# A minibinder along a strand of KipR

We began with a 77-residue minibinder whose first strand paired with a strand of its target, the IclR-ED domain of the *Bacillus subtilis* transcriptional regulator KipR.

Target: IRKIAKPVMEELCREVDEAVQLIMRDGNEAIYVEKIEGTQTVRLYTAIGRRSPLYAGACARSILSFLPREEIEAYIKQTELISIGSGTITDPEKLLQEIDASVQNGYTVSYSELENYTAAIGAPIFNHERQVAAGISIAGFEARFTEDRLPYLTEKVKDAALQISRKIGY

Starting design: HDEGEDDVYYIDLVVDLGGNTFRVHIEFKANGEFRAILRREDEDEPHPIFFSVKDQDAALRQIEELAIRLAEIVLDQ

Here is the predicted structure of the unmutated complex.
Amino acid sequence: IRKIAKPVMEELCREVDEAVQLIMRDGNEAIYVEKIEGTQTVRLYTAIGRRSPLYAGACARSILSFLPREEIEAYIKQTELISIGSGTITDPEKLLQEIDASVQNGYTVSYSELENYTAAIGAPIFNHERQVAAGISIAGFEARFTEDRLPYLTEKVKDAALQISRKIGY
Amino acid sequence: HDEGEDDVYYIDLVVDLGGNTFRVHIEFKANGEFRAILRREDEDEPHPIFFSVKDQDAALRQIEELAIRLAEIVLDQ
Repeated sequence: IRKIAKPVMEELCREVDEAVQLIMRDGNEAIYVEKIEGTQTVRLYTAIGRRSPLYAGACARSILSFLPREEIEAYIKQTELISIGSGTITDPEKLLQEIDASVQNGYTVSYSELENYTAAIGAPIFNHERQVAAGISIAGFEARFTEDRLPYLTEKVKDAALQISRKIGY
Repeated sequence: HDEGEDDVYYIDLVVDLGGNTFRVHIEFKANGEFRAILRREDEDEPHPIFFSVKDQDAALRQIEELAIRLAEIVLDQ
């Protein structure tokens, strides 16, 4: 999936000039498996191989939100929602509400959920069995994710996710 | 125990300045104190910088300028 995703991630990064990340699920964690850095003099740092909980941040939640409903509910019931960034969702009911909104919208969004003053937008990548196989996201400084930019950014992330999904048989 | 760590948030950055690349880790405390740790790409030794600001939110909205200033301080040493 990384080889197929990488050209799409590179194009997305050229279009939006924000860091682009590919994340895959390992149990109840998300693993960052690929990244494309933007061109800004000052930019976010994310290590490949970094792990995060599925509930925190737009990228990981792009996987969690699109799992079967029973699996989502089981995950929330068995997981302690710990504050990591100032915007981390730590209320199970609010998390489920956010997941429901993400399913309706087709993308995830987060502000300061892992690192403070960061924003991210994520979208699910589906395989040929219509199961979520990965998540793709962009991430950058909150100040760059202005209200007037958000419709453009969300469309680009959703389009990239769909392109990758189609390439893996969706 | 460590309740102070529950109140400490952070951001990890890369800064390119003057042909140098820095890894910049900035920690934010509720009391307005900042701790920055900078590492140049080819150095093992970190450069810690401690400082406070009057308006934490305003400083963070200008995070790019802050990060560049911190890298300049390390380069001048």

Binder residues D12, V14 and D16 made backbone hydrogen bonds to target Y45, R43 and T41, while the binder's helix rested against target V42, Y117 and F141. Every structure and outcome here was computed, and none came from an assay. Each design was compared with the best so far, its parent.

## Y9H

On the binder's first strand, Y9 lay against target I84, G85, S86 and N116. I'd call Y9H neutral for predicted binding, and the parent stayed.

Histidine only grazed target I84, and binder Y10 lost its backbone bond to target N116. A new salt bridge from binder D12 to target R50 may have compensated.

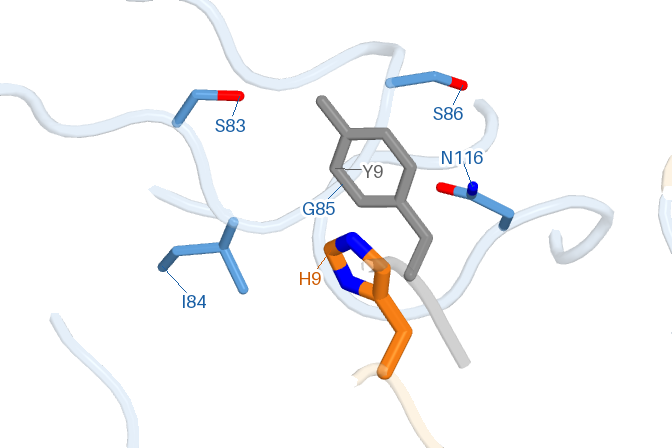
Y9H near target S83, I84, G85, S86 and N116, with the old side chain gray, the new one orange and target residues blue. Dashes in these pictures mark polar contacts in a single prediction; only those that persist from model to model count as bonds in the text.

## Y9H and L60M

Next, Y9H was paired with L60M, where the helix leucine touched target Y117. Set against the parent, this design had superior predicted binding, and both replacements were carried forward.

M60 still met target Y117, while H9 only brushed target N116. Since Y9H alone was neutral, methionine probably made the difference, though the contacts didn't show why.

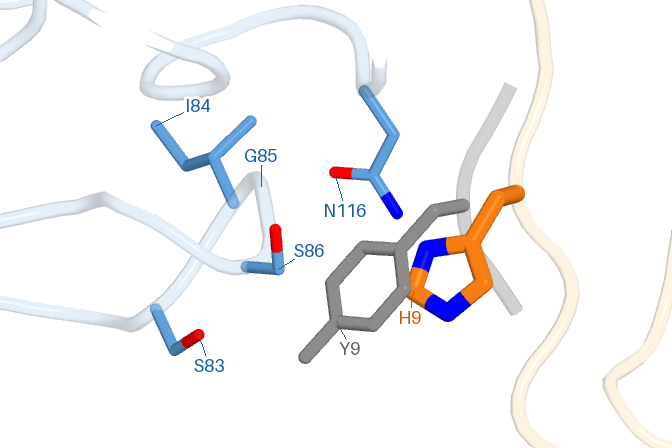
Y9H beside target S83 to S86 and N116.

## Q56P

Q56, on the binder's helix, hydrogen-bonded to target Y117. In the prediction, Q56P behaved as the parent's equal, and it was not kept.

Proline made no lasting contact, but binder R61 now reached target Y117, perhaps covering the loss.

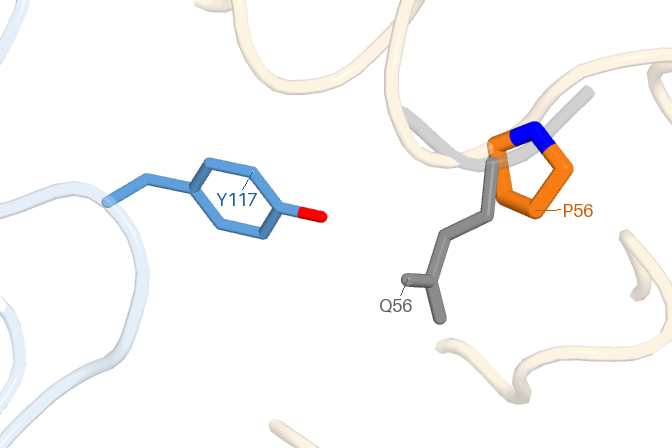
Q56P with target Y117.

## V14E

Binder V14 sat on the paired strand, against target R43 and Y45. The predicted affinity with V14E equaled that of the parent, which stayed.

Glutamate kept the backbone pairing and formed a salt bridge with target R43, but also approached target E37. Attraction and repulsion may have canceled.

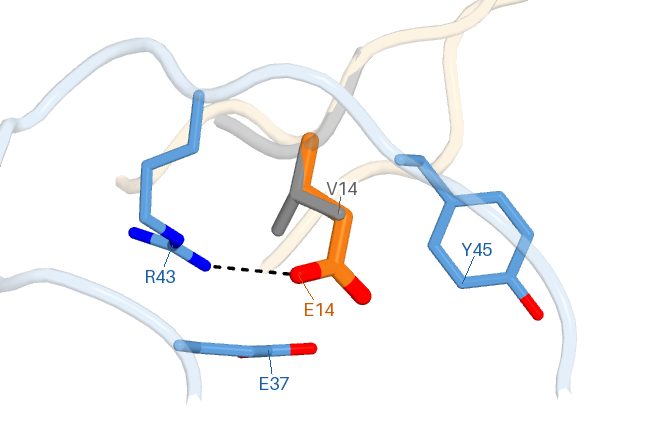
V14E among target E37, R43 and Y45.

## I11L, Q56V and D57E

The binder's strand residue I11 touched target L44 and F141, while its helix residues Q56 and D57 hydrogen-bonded to target Y117. I'd call these three replacements neutral for computed binding, and none was retained.

L11 lay against target E115 instead, V56 leaned on target Y117, and E57 scarcely reached that ring. New contacts from binder E3 to target S83 and S86 may have offset the lost bonds.

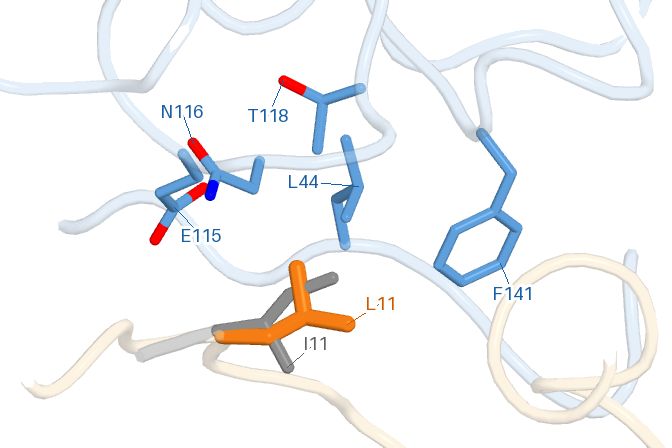
I11L with target L44, E115, N116, T118 and F141.

## D2N, F34V and E64Q

Binder D2, in a loop, and F34, on the third strand, had no consistent contact with the target. E64, on the helix, lay against target V42 and F141. Compared with the parent, predicted binding was superior, and all three replacements were kept.

Q64 had the same partners, N2 and V34 stayed off the interface, and binder M60 and R61 gained contact with target N116 and Y117, respectively. An uncharged amide plausibly suited the hydrophobic patch better than a carboxylate, which is costly to strip of water, but no replacement was tested alone.

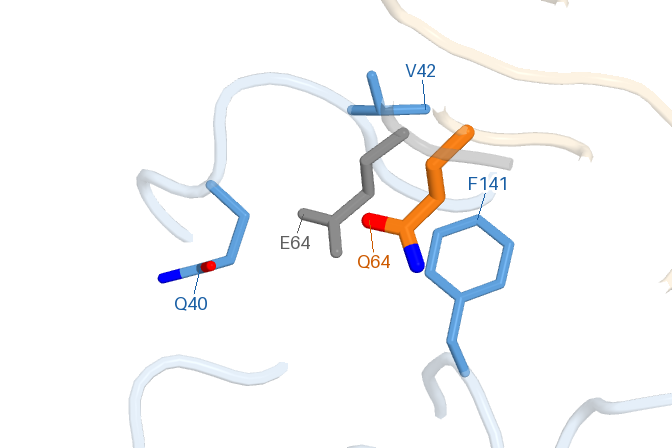
E64Q with target Q40, V42 and F141.

## I63Y and Q64Y

Both helix residues touched target F141, and Q64 also touched target V42. The double tyrosine design was modelled as an equivalent binder, so the parent stayed.

The rings kept those contacts, with Y63 hydrogen-bonding to the target backbone at N116 and Y64 at T41. Such bonds replace bonds to water, which may be why they brought no clear gain.

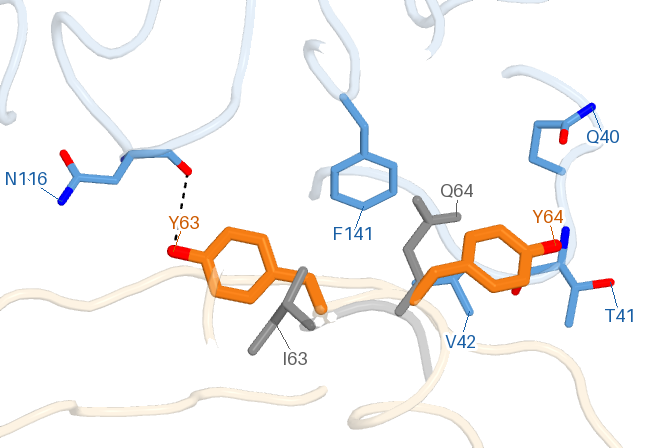
I63Y and Q64Y with target Q40, T41, V42, N116 and F141.

## D12L, V14H and R61F

Binder D12 and V14 paired with target Y45 and R43, and R61, on the helix, rested on target Y117. The expected affinity with these replacements trailed the parent's, and they were dropped.

The pairing survived, F61 still met target Y117, and H14 added a hydrogen bond to target E37. The contacts didn't explain the decline.

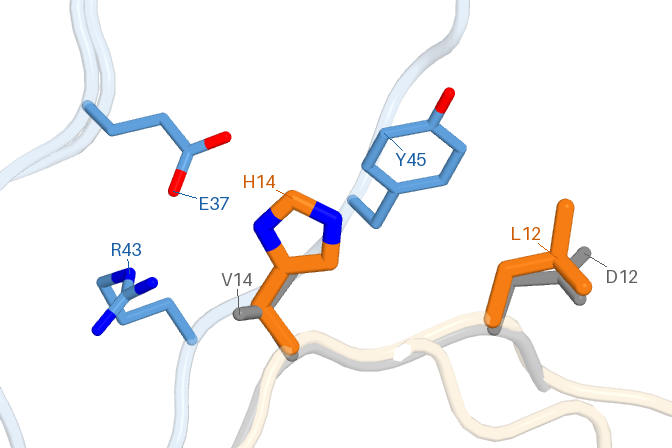
V14H and D12L with target E37, R43 and Y45.

## H9Y, D12N and M60V

In the parent, H9 grazed target I84, D12 paired with target Y45, and M60 spanned target N116 and Y117. I'd call this combination neutral for predicted binding, and it was set aside.

Y9 bonded to the backbone of target N116, N12 kept the pairing, and the shorter V60 reached only target Y117. Gains and losses may have balanced.

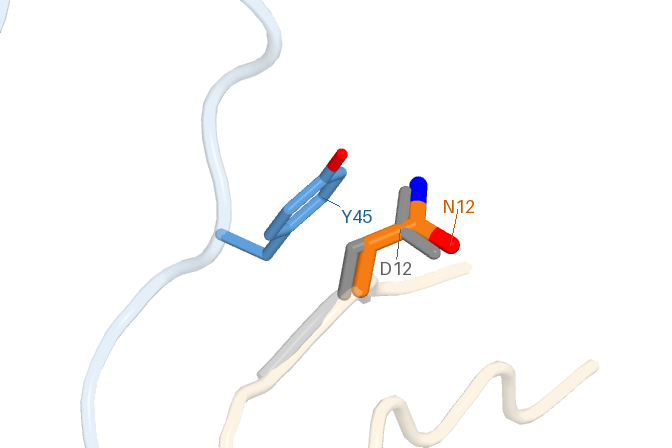
D12N beside target Y45.

## I11Y

On the parent's first strand, I11 touched target L44 and E115. Set against the parent, I11Y had slightly superior predicted binding and was carried forward.

Tyrosine gave up target L44, stayed against E115 and hydrogen-bonded to the backbone of N116. Its length and polar tip probably suited that target loop.

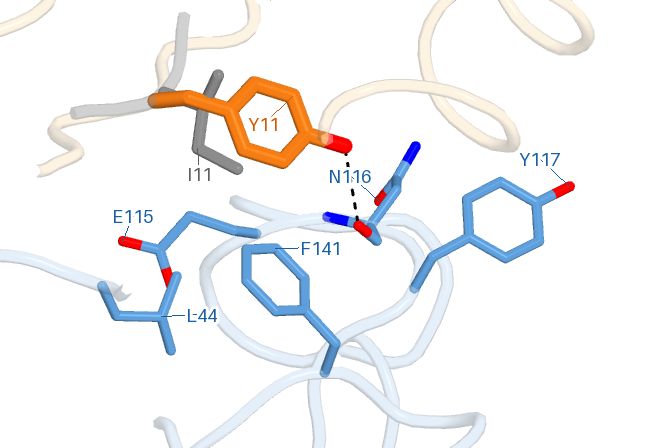
I11Y with target L44, E115, N116, Y117 and F141.

## H9Q, L13D and V15Q

Along the same binder strand, H9 brushed target I84 and N116, L13 lay against target L44 and F141, and V15 met target V42. This design behaved as a severely compromised binder in the prediction and was discarded.

It could not be placed reliably on the target. Putting polar groups against hydrophobic side chains was the likely cause, although the three effects could not be separated.

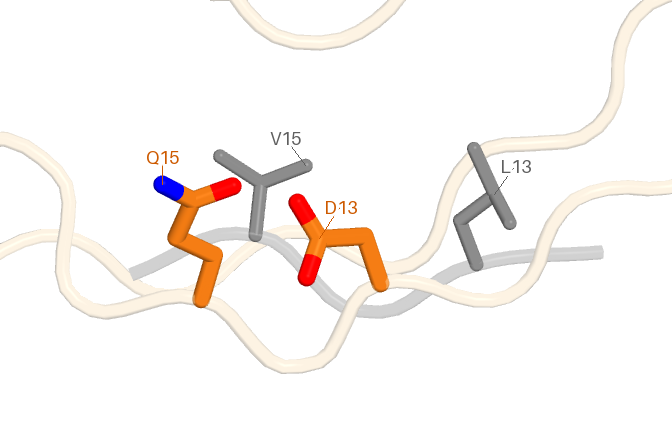
L13D and V15Q, with the old binder laid onto the new pose and no target residue near enough to draw.

## E3D, L17D and Q64E

Binder E3, in a loop, and L17, on the first strand, had no regular target partner, while Q64 touched target V42 and F141. Predicted affinity with these replacements fell far behind that of the parent, which stayed.

E64 kept its partners, and D3 and D17 remained off the interface. Binder D57 and M60 no longer pressed against target Y117 and N116, respectively. Charge beside the hydrophobic patch may have hurt, or aspartate, a poor strand former, may have unsettled the binder at position 17.

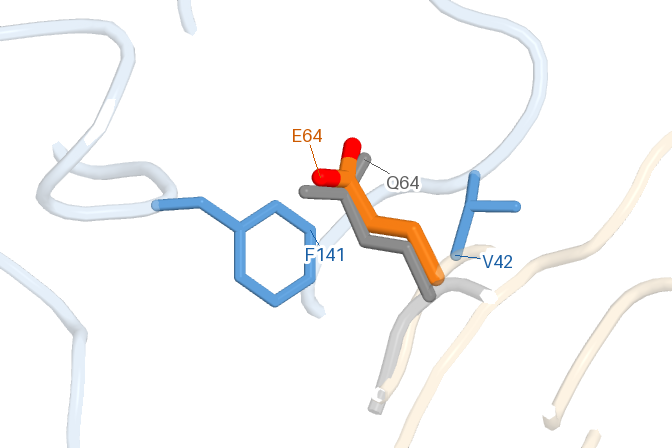
Q64E with target V42 and F141.

## V14Y

Binder V14 still lay against target R43 and Y45. I'd call V14Y neutral for modelled binding, and valine stayed.

Tyrosine preserved those contacts and added a hydrogen bond to target E37. As with glutamate, the backbone pairing seemed to matter more than the side chain.

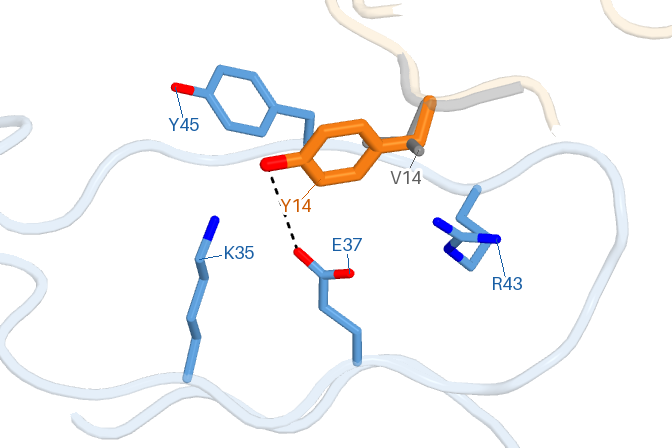
V14Y with target K35, E37, R43 and Y45.

## Y11S, D57E and Q64E

Binder Y11 engaged target E115 and N116, D57 hydrogen-bonded to target Y117, and Q64 met target V42 and F141. Against the parent, predicted binding was inferior, and the replacements were dropped.

Serine hardly reached target E115 and lost the bond to N116, whereas E57 and E64 kept their partners. The smaller side chain at 11, the charge at 64, or both may have been responsible.

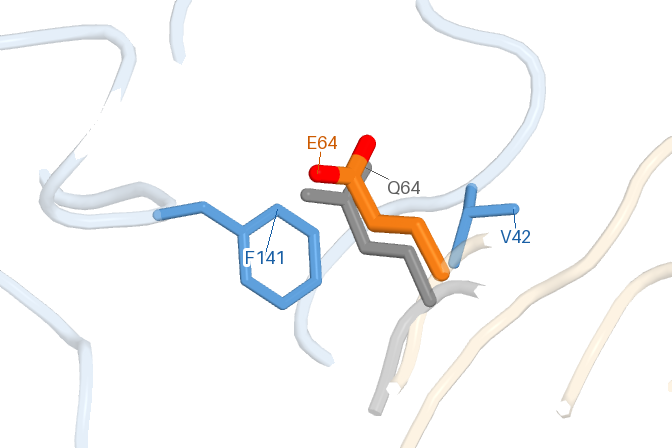
Q64E beside target V42 and F141.

## The resulting design

The best design carried D2N, Y9H, I11Y, F34V, L60M and E64Q, and its predicted binding was far better than that of the starting design.

Its sequence: HNEGEDDVHYYDLVVDLGGNTFRVHIEFKANGEVRAILRREDEDEPHPIFFSVKDQDAAMRQIQELAIRLAEIVLDQ

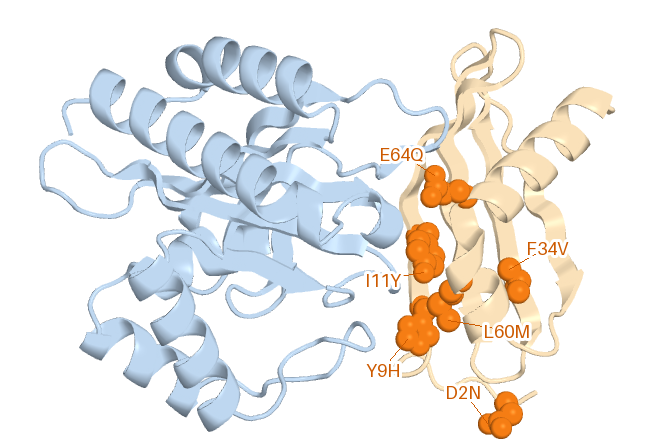
The whole final complex, with the target pale blue, the binder pale orange and side chains differing from the start as orange spheres.

So what did KipR want from a binder? The predictions favored a strand paired through binder positions 12, 14 and 16, with D16 forming a salt bridge to target R43. Between these, hydrophobic L13 and V15 covered target V42, L44 and F141. Tyrosine was slightly preferred at binder position 11, while 9 and 14 were more forgiving.

On the binder's helix, the favored designs had methionine at 60, joining D57 and R61 around target Y117. They also set I63, I68 and an uncharged residue at 64 against the target's hydrophobic patch.

The things to avoid, each seen only in combination, were polar residues at binder positions 13 and 15, acids at 17 and 64, serine at 11, and the trio D12L, V14H and R61F. Extra hydrogen bonds often left predicted binding where it was.